The target was a CSD domain-containing protein from Alphaproteobacteria.

Target sequence: MQPQQNQTETDAESEPAVRVEGRVKWFDPAKGYGFVVPDAGTDGSGLKRDVLLHISVMRKFGRDQAQEGARIVCTVATRDRGYQVEEVLELAVIEEEGEAEAGGPLEVVLVKWFNRTKGYGFVQRRDDPEDIFIHMVVVRKAGIEDLQPGQALLASVGKGQKGRHIISAKLPP

Starting minibinder sequence: HLSKQMKAFFRRWYKSLKERLEDAEEKMEEMANDPEPDEEYEELFEMLMKNYKELKEEIKDVKEILQ

Predicted structure:
């Protein structure tokens, strides 16, 4: 007698992971987490709360960054403790911002200061008092482990919605 | 002396930090309703609490920069 009924009452089988489409609200790789804002569901499958996205899940997908506003498809564990991404299935990359903001040619800039804990700092052009923002993302893309005050970089400077900032950088030869 | 552009940048950054602090608080509040905390819960909550404290310090730092 093989009963085929709803007697499997284990917690592991009551609420399987839910497939979610949405957008990255924000993700901070230095802090190791961020959030996903789910799209509104049309048939009751949409989640009503932001979903925690942990860096360990991102690393299983093969990335350590997620851009604010990027489209994401993932599975979500729904528990009494709230929603958490279980697995990333797709994650868009927003490429045009740095290139579309028409960064200038490479030029020498000097590091004013950089705080690795906060993930940002400032550089200056020679003979220009204007500070130029540099984010850790740019530093990591360049393969640079640390920046010291007074250090020279070759960098492309752009102007975006956040003001003047470094689009790309590298160590001088 | 901060330029007008850098002040605007830090004001936007400040707003972003405040949003992230709220998100961390809300998540920790959600997690407080879990009737069966386990090791995964404790690790996640410790991470959130650590980052919440760091966000408060970052907010304080940005406020000082904007003064």
């Amino acid at each position: 007698m093989q009963p085929q009924q709803n007697q499997t009452e284990t917690d592991a089988e009551s609420e399987p992971a839910v497939r979610v489409e949405g957008r990255v609200k924000w993700f901070d790789p230095a802090k190791g987490y961020g959030f996903v804002v789910p799209d509104a569901g049309t048939d009751g499958s949409g989640l009503k709360r932001d979903v925690l996205l942990h860096i360990s899940v991102m690393r299983k997908f093969g990335r350590d960054q997620a851009q604010e506003g990027a489209r994401i498809v993932c599975t979500v564990a729904t528990r009494d403790r709230g929603y958490q991404v279980e697995e990333v299935l797709e994650l868009a990359v927003i490429e045009e911002e740095g290139e579309a903001e028409a960064g200038g040619p490479l030029e020498v800039v000097l590091v004013k200061w950089f705080n690795r804990t906060k993930g940002y700092g400032f550089v200056q052009r020679r003979d220009d008092p204007e500070d130029i923002f540099i984010h850790m993302v740019v530093v990591r893309k360049a393969g640079i482990e640390d920046l010291q005050p007074g250090q020279a970089l070759l960098a492309s400077v752009g102007k975006g919605q956040k003001g003047r900032h470094i689009i790309s950088a590298k160590l001088p030869p | 002396h901060l330029s007008k552009q850098m002040k605007a940048f830090f004001r936007r950054w400040y707003k972003s930090l405040k949003e992230r602090l709220e998100d961390a608080e809300e998540k920790m509040e959600e997690m407080a309703n879990d009737p069966e905390p386990d090791e995964e819960y404790e690790e996640l909550f410790e991470m959130l609490m650590k980052n919440y404290k760091e966000l408060k310090e970052e907010i304080k730092d940005v406020k000082e920069i904007l003064q």

Every structure and binding outcome described here is a prediction, with no experimental measurement behind it.

## Step 1: R12Q

In the binder's first helix, Arg12 lay against target Lys162 and hydrogen-bonded to the backbone of Gln161 and Lys162. With R12Q, the modelled interface was essentially unchanged, and the mutation was not kept. Glutamine only grazed those residues, suggesting that the arginine's hydrogen bonds contributed little.

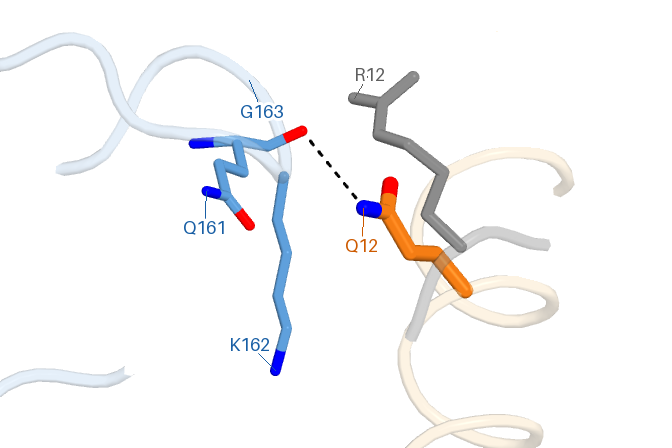
R12Q near target Gln161, Lys162 and Gly163, with the old side chain in gray, the new one in orange and target residues in blue. These views use one predicted model apiece and draw its polar contacts as dashes; the discussion ignores those that don't recur across predictions.

## Step 2: L44S

Leu44, in the binder's second helix, rested on target Leu52. L44S was computed to be unfavorable and was dropped. Serine hydrogen-bonded to target Gln84, but the binder shifted and lost packing against target Asp80 and Arg81. A small polar group probably could not replace the fit between the leucines.

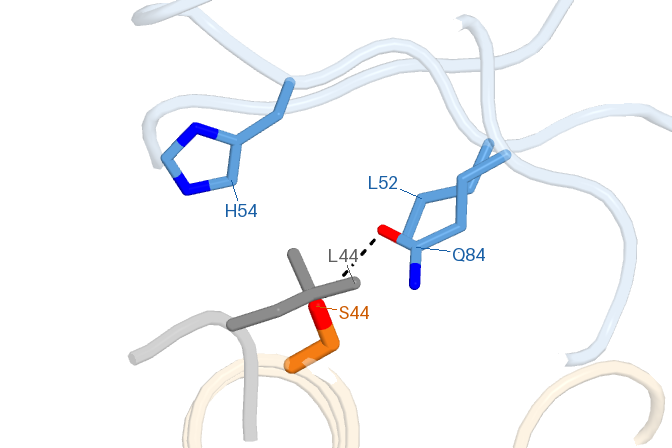
L44S beside target Leu52, His54 and Gln84.

## Step 3: F10M and L44M

F10M replaced a ring that touched target Tyr120 and Phe122, while L44M altered the contact with target Leu52. The modelled interface deteriorated, and neither was kept. Binder Met10 retained Phe122 but lost Tyr120, whereas Met44 held Leu52 and also reached target His54 and Gln84. Losing Tyr120 may have mattered, but the two effects could not be separated.

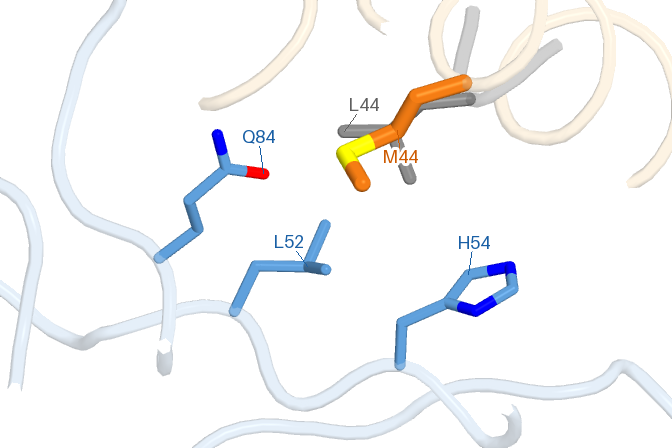
L44M with target Leu52, His54 and Gln84.

## Step 4: E30M and L48I

Binder Glu30 formed a salt bridge with target Arg49, and binder Leu48 sat against target Tyr33 and Leu52. Together, E30M and L48I were computed to be strongly unfavorable and were discarded. The binder could no longer be placed reliably, leaving its new contacts unknown. The missing charge pair, a poor fit of beta-branched isoleucine in the helix, or both could have been responsible.

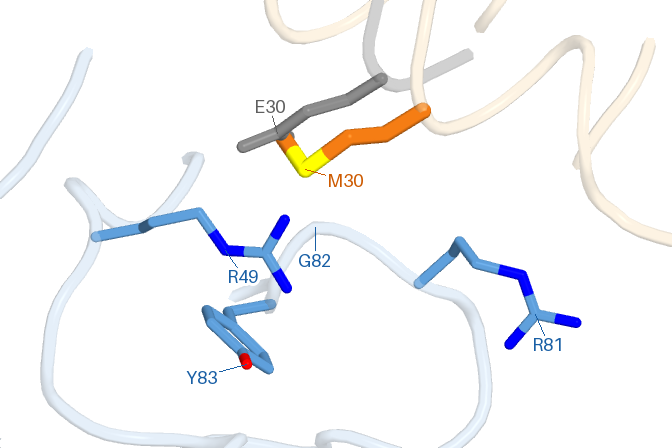
E30M with target Arg49, Arg81, Gly82 and Tyr83.

## Step 5: E40I

E40I replaced a binder glutamate that only brushed target Arg81 and Gln84. The modelled interface deteriorated, so the starting sequence remained the working design. Isoleucine scarcely reached Gln84. Elsewhere, some packing was lost at target Leu52, Asp80 and Arg81 and gained at Trp113 and Phe122. The local contacts did not explain the result.

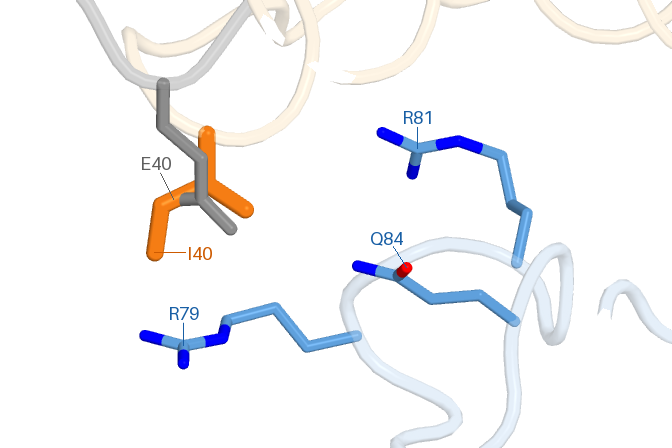
E40I near target Arg79, Arg81 and Gln84.

## Step 6: K27Y

Lys27, in the binder's first helix, lay across target Phe35 and Leu52 and hydrogen-bonded to the backbone of Tyr83. K27Y improved the modelled interface and entered the working design. Tyrosine preserved those interactions and added packing on target Gly82 and Tyr83, although contacts elsewhere with target His54, Asp80 and Arg81 dropped away. Its ring probably filled this largely nonpolar site better while still supplying a hydrogen bond.

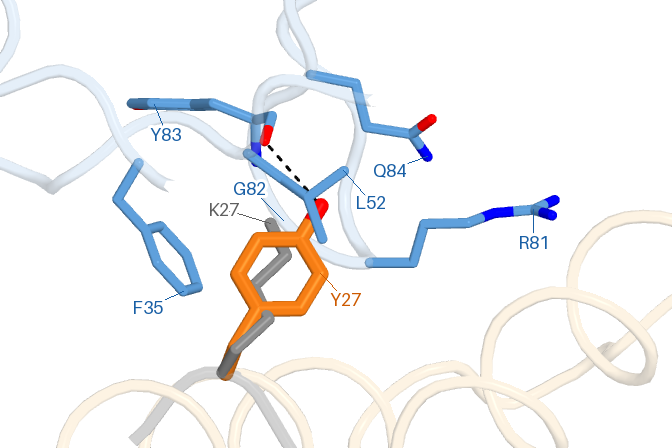
K27Y among target Phe35, Leu52, Gly82 and Tyr83.

## Step 7: Q5S and F10L

Early in the binder's first helix, Gln5 touched target Glu130, and Phe10 met target Tyr120 and Phe122. The combination of Q5S and F10L was computed to be favorable, and both were carried forward. Ser5 hydrogen-bonded to the backbone and side chain of target Asp131, while Leu10 kept both aromatic partners. Binder Leu2 and Met6 also settled onto target Trp113, with Met6 reaching target Lys112. The smaller side chains may have let this end of the helix sit closer, though neither mutation was tested alone.

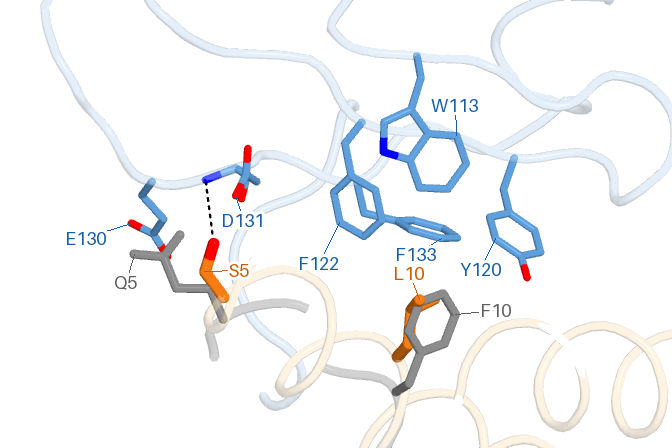
Q5S and F10L with target Trp113, Tyr120, Phe122, Glu130 and Asp131.

## Step 8: D38E

Asp38, in the loop between the binder's helices, made a salt bridge with target Arg81. Lengthening it through D38E was computed to be roughly neutral, and aspartate stayed. Glutamate found no stable partner, and Arg81 also lost its salt bridge with binder Asp34 and its packing with binder Tyr41. That network appeared to be dispensable.

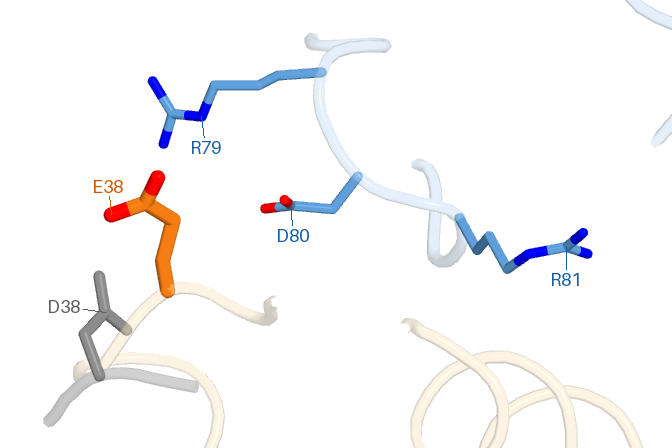
D38E near target Arg79, Asp80 and Arg81.

## Step 9: I65D

Near the end of the binder's second helix, Ile65 leaned on target Trp113 and Tyr120. The modelled interface improved with I65D, which joined the working design. Aspartate formed a salt bridge with target Lys118 and a hydrogen bond with Tyr120, and the backbone of binder Asp61 gained a hydrogen bond to Lys118. Pairing with the lysine's charge and the tyrosine's hydroxyl apparently suited this spot better than hydrophobic contact.

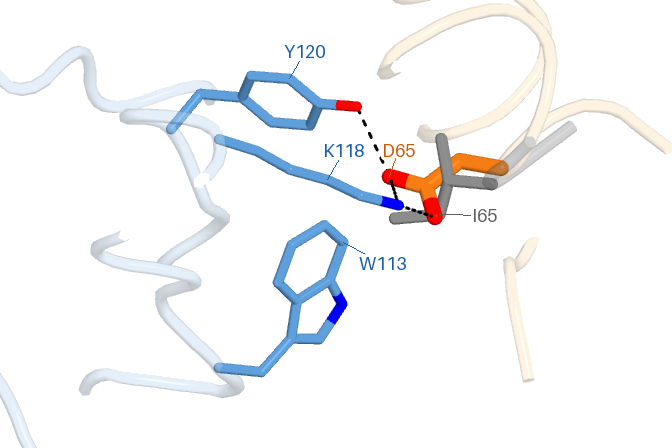
I65D beside target Trp113, Lys118 and Tyr120.

## Step 10: Y27E

Y27E replaced the binder tyrosine that contacted target Phe35, Leu52, Gly82 and Tyr83. It was computed to be unfavorable, and tyrosine was retained. Glutamate still touched Phe35 and Leu52 but gave up Gly82 and Tyr83, including the backbone hydrogen bond. Unlike lysine or tyrosine, a charged glutamate side chain cannot donate a hydrogen bond, which may have compounded the loss of the ring.

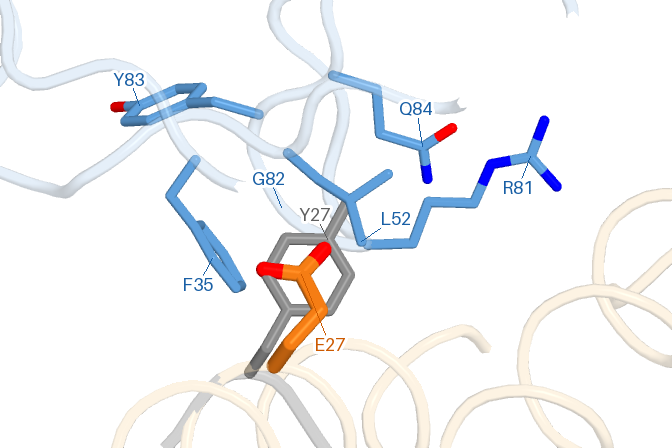
Y27E among target Phe35, Leu52, Gly82 and Tyr83.

## Step 11: D34S

In the binder's connecting loop, Asp34 lay against target Arg81 and formed a salt bridge with it. D34S left the modelled interface about level and was not adopted. Serine maintained the packing without the charge, again suggesting that salt bridges to Arg81 were individually expendable.

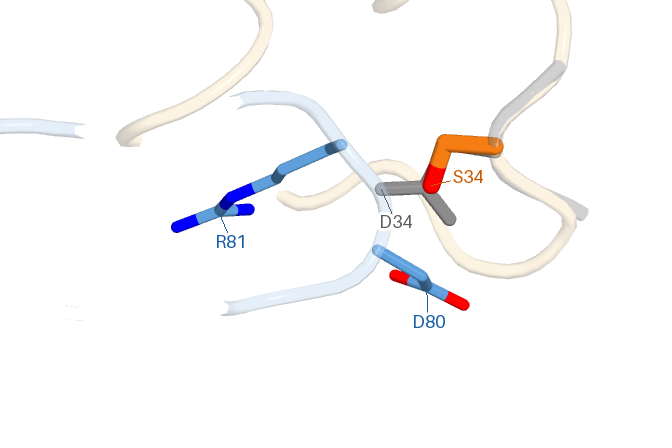
D34S beside target Asp80 and Arg81.

## Step 12: L2I

Leu2, ahead of the binder's first helix, touched target Trp113. L2I was computed to make little difference, so leucine remained. Isoleucine met the same ring, which seemed indifferent to where the side chain branched.

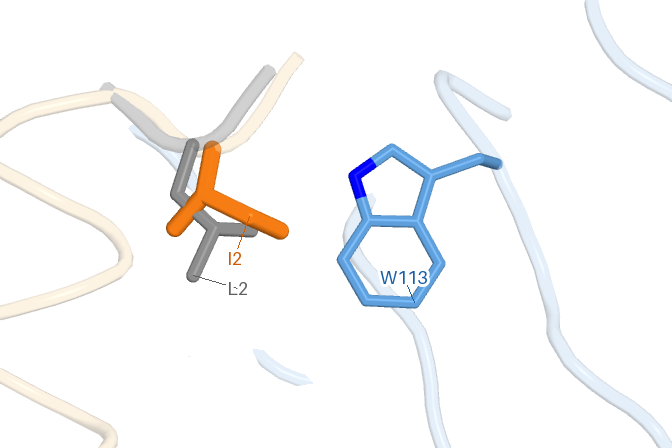
L2I next to target Trp113.

## Step 13: R12Q

R12Q was tried on the updated working design, where Arg12 rested on target Lys162 and hydrogen-bonded to its backbone. The modelled interface held steady, and the mutation was set aside. Glutamine kept the packing without the bond, while binder Trp13 gained contact with target Phe133. As before, arginine appeared unnecessary here.

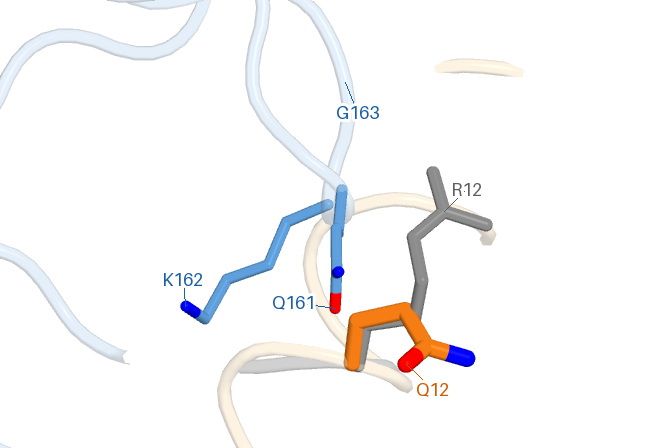
R12Q with target Gln161, Lys162 and Gly163.

## Step 14: E54K

E54K reversed the charge of a glutamate in the binder's second helix that paired with target Lys31. The computed effect was negligible, and glutamate stayed. The new lysine hardly touched Lys31. The lost salt bridge may have mattered little because binder Glu58 offered Lys31 another acidic partner.

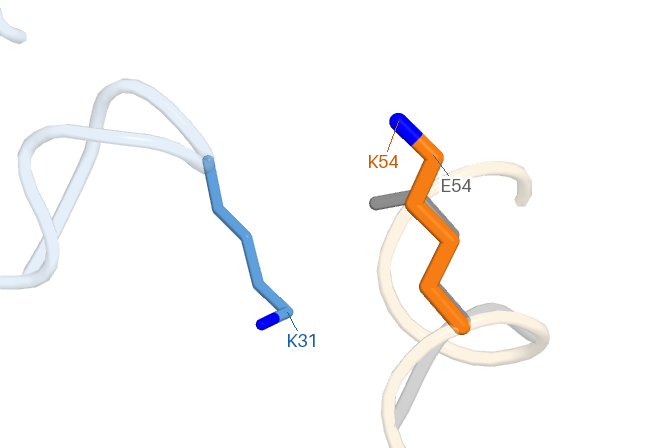
E54K near target Lys31.

## Step 15: L10H and D61N

Binder Leu10 sat among target Tyr120, Phe122 and Phe133, while binder Asp61 touched target Lys118 and bonded to it through its own backbone. With L10H and D61N, the modelled interface deteriorated sharply, and both were rejected. Asn61 preserved the Lys118 contacts, but His10 lost Phe133. Binder Leu2, Ser5 and Met6 also lost contacts with target Trp113, Asp131 and Lys112, respectively. A polar histidine in the aromatic cluster seemed the likelier cause, although removing a negative charge near Lys118 could have contributed.

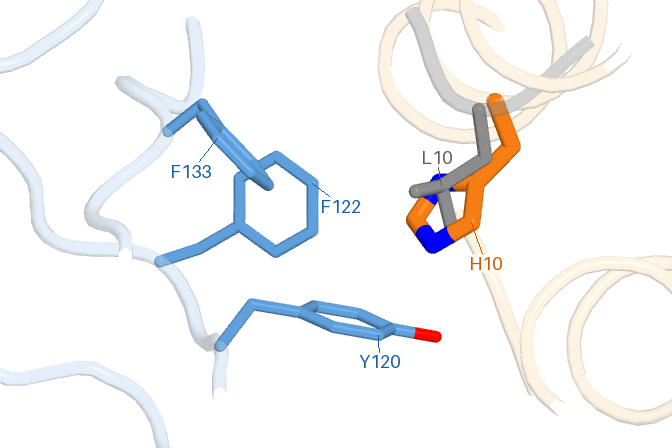
L10H among target Tyr120, Phe122 and Phe133.

## Step 16: E36A

Glu36, in the binder's connecting loop, made only glancing contact with target Arg81. Trimming it through E36A was computed to be neutral, and the working design stood. Alanine was similarly peripheral, consistent with a position that did little at the interface.

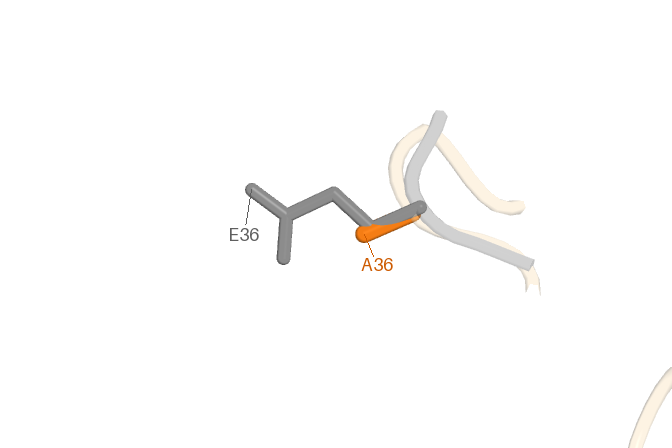
E36A, with no target residue close enough to be drawn.

## Step 17: A24R

Ala24, in the binder's first helix, lay just within reach of target Tyr33. A24R caused the modelled interface to deteriorate and was dropped. Arginine only skimmed target Tyr33 and Phe35. Binder Leu48 lost its packing on target Leu52, and contacts with target Lys25 and Lys31 gave way as others formed with His54 and Arg81. The long side chain probably disturbed its neighbors without finding a useful partner.

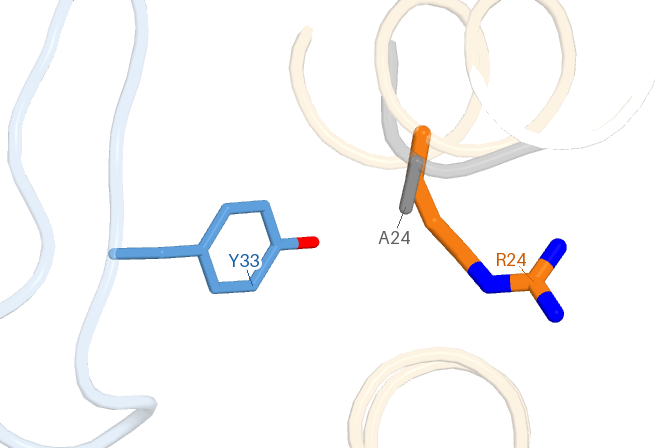
A24R near target Tyr33.

## Step 18: W13R

W13R replaced a tryptophan in the binder's first helix that rested against target Lys162. The modelled interface was about as good as before, and the mutation was not retained. Arginine touched both Lys162 and target Phe133, so a long side chain could apparently stand in for the indole ring.

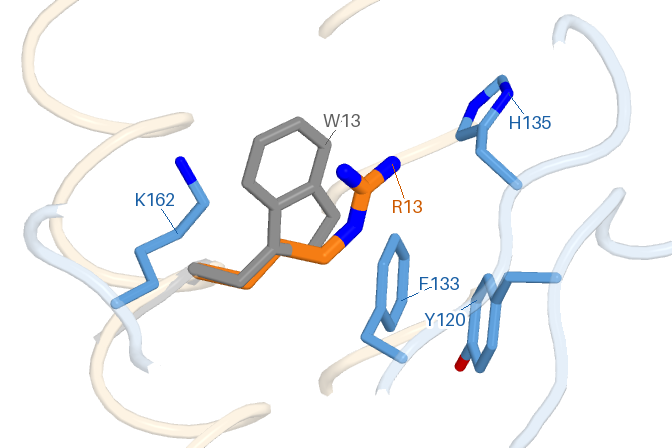
W13R with target Tyr120, Phe133, His135 and Lys162.

## Step 19: L2F

L2F put an aromatic ring where binder Leu2 met target Trp113. No clear change was computed, and leucine was kept. Phenylalanine also lay against Trp113, while binder Trp13 picked up target Phe133. The similar results for leucine, isoleucine and phenylalanine suggested a hydrophobic contact with loose shape requirements.

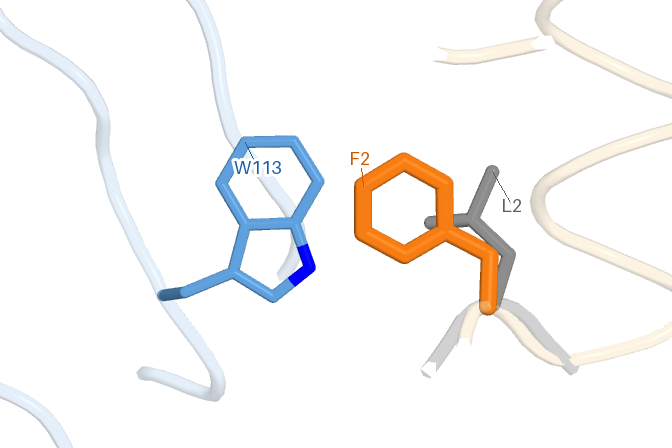
L2F next to target Trp113.

## The final design

The best design was the one reached in step 9, carrying Q5S, F10L, K27Y and I65D. Its modelled interface was greatly improved over the start and was predicted with confidence.

Final sequence: HLSKSMKAFLRRWYKSLKERLEDAEEYMEEMANDPEPDEEYEELFEMLMKNYKELKEEIKDVKEDLQ

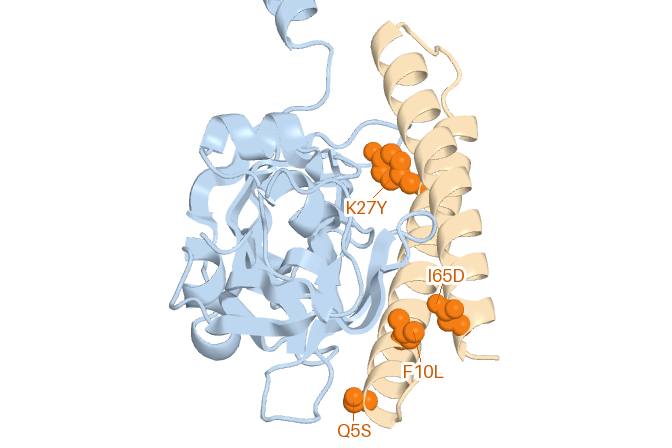
The whole final complex, with the target in pale blue, the binder in pale orange and the side chains that differ from the start as orange spheres.

## What the predictions favored

The predictions favored a binder that covered two aromatic patches on the target. At the patch formed by Tyr33, Phe35 and Leu52, binder position 27 did best with tyrosine, which combined broad packing with a hydrogen bond to the target backbone. Binder Leu44 and Leu48 supplied nonpolar contact, Glu30 paired with target Arg49, and alanine suited position 24 better than arginine. The case for Glu30 and Leu48 rested on a joint mutation.

At the patch formed by target Trp113, Tyr120, Phe122 and Phe133, the favored binder presented hydrophobic Met6, Phe9 and Leu10, although the first two were never varied. Polar partners lined the edge, with binder Asp65 meeting target Lys118 and Tyr120, and binder Ser5 meeting target Asp131. Ser5 and Leu10 were supported only as a pair.

Binder positions 2, 12, 13, 34, 36, 38 and 54 tolerated the substitutions tried without a computed gain, even where a salt bridge disappeared. The predictions argued against serine at 44, glutamate at 27, arginine at 24, isoleucine at 40 and paired methionines at 10 and 44. They argued most strongly against E30M with L48I and L10H with D61N, each of which altered a packed leucine while removing an acid beside a basic target residue.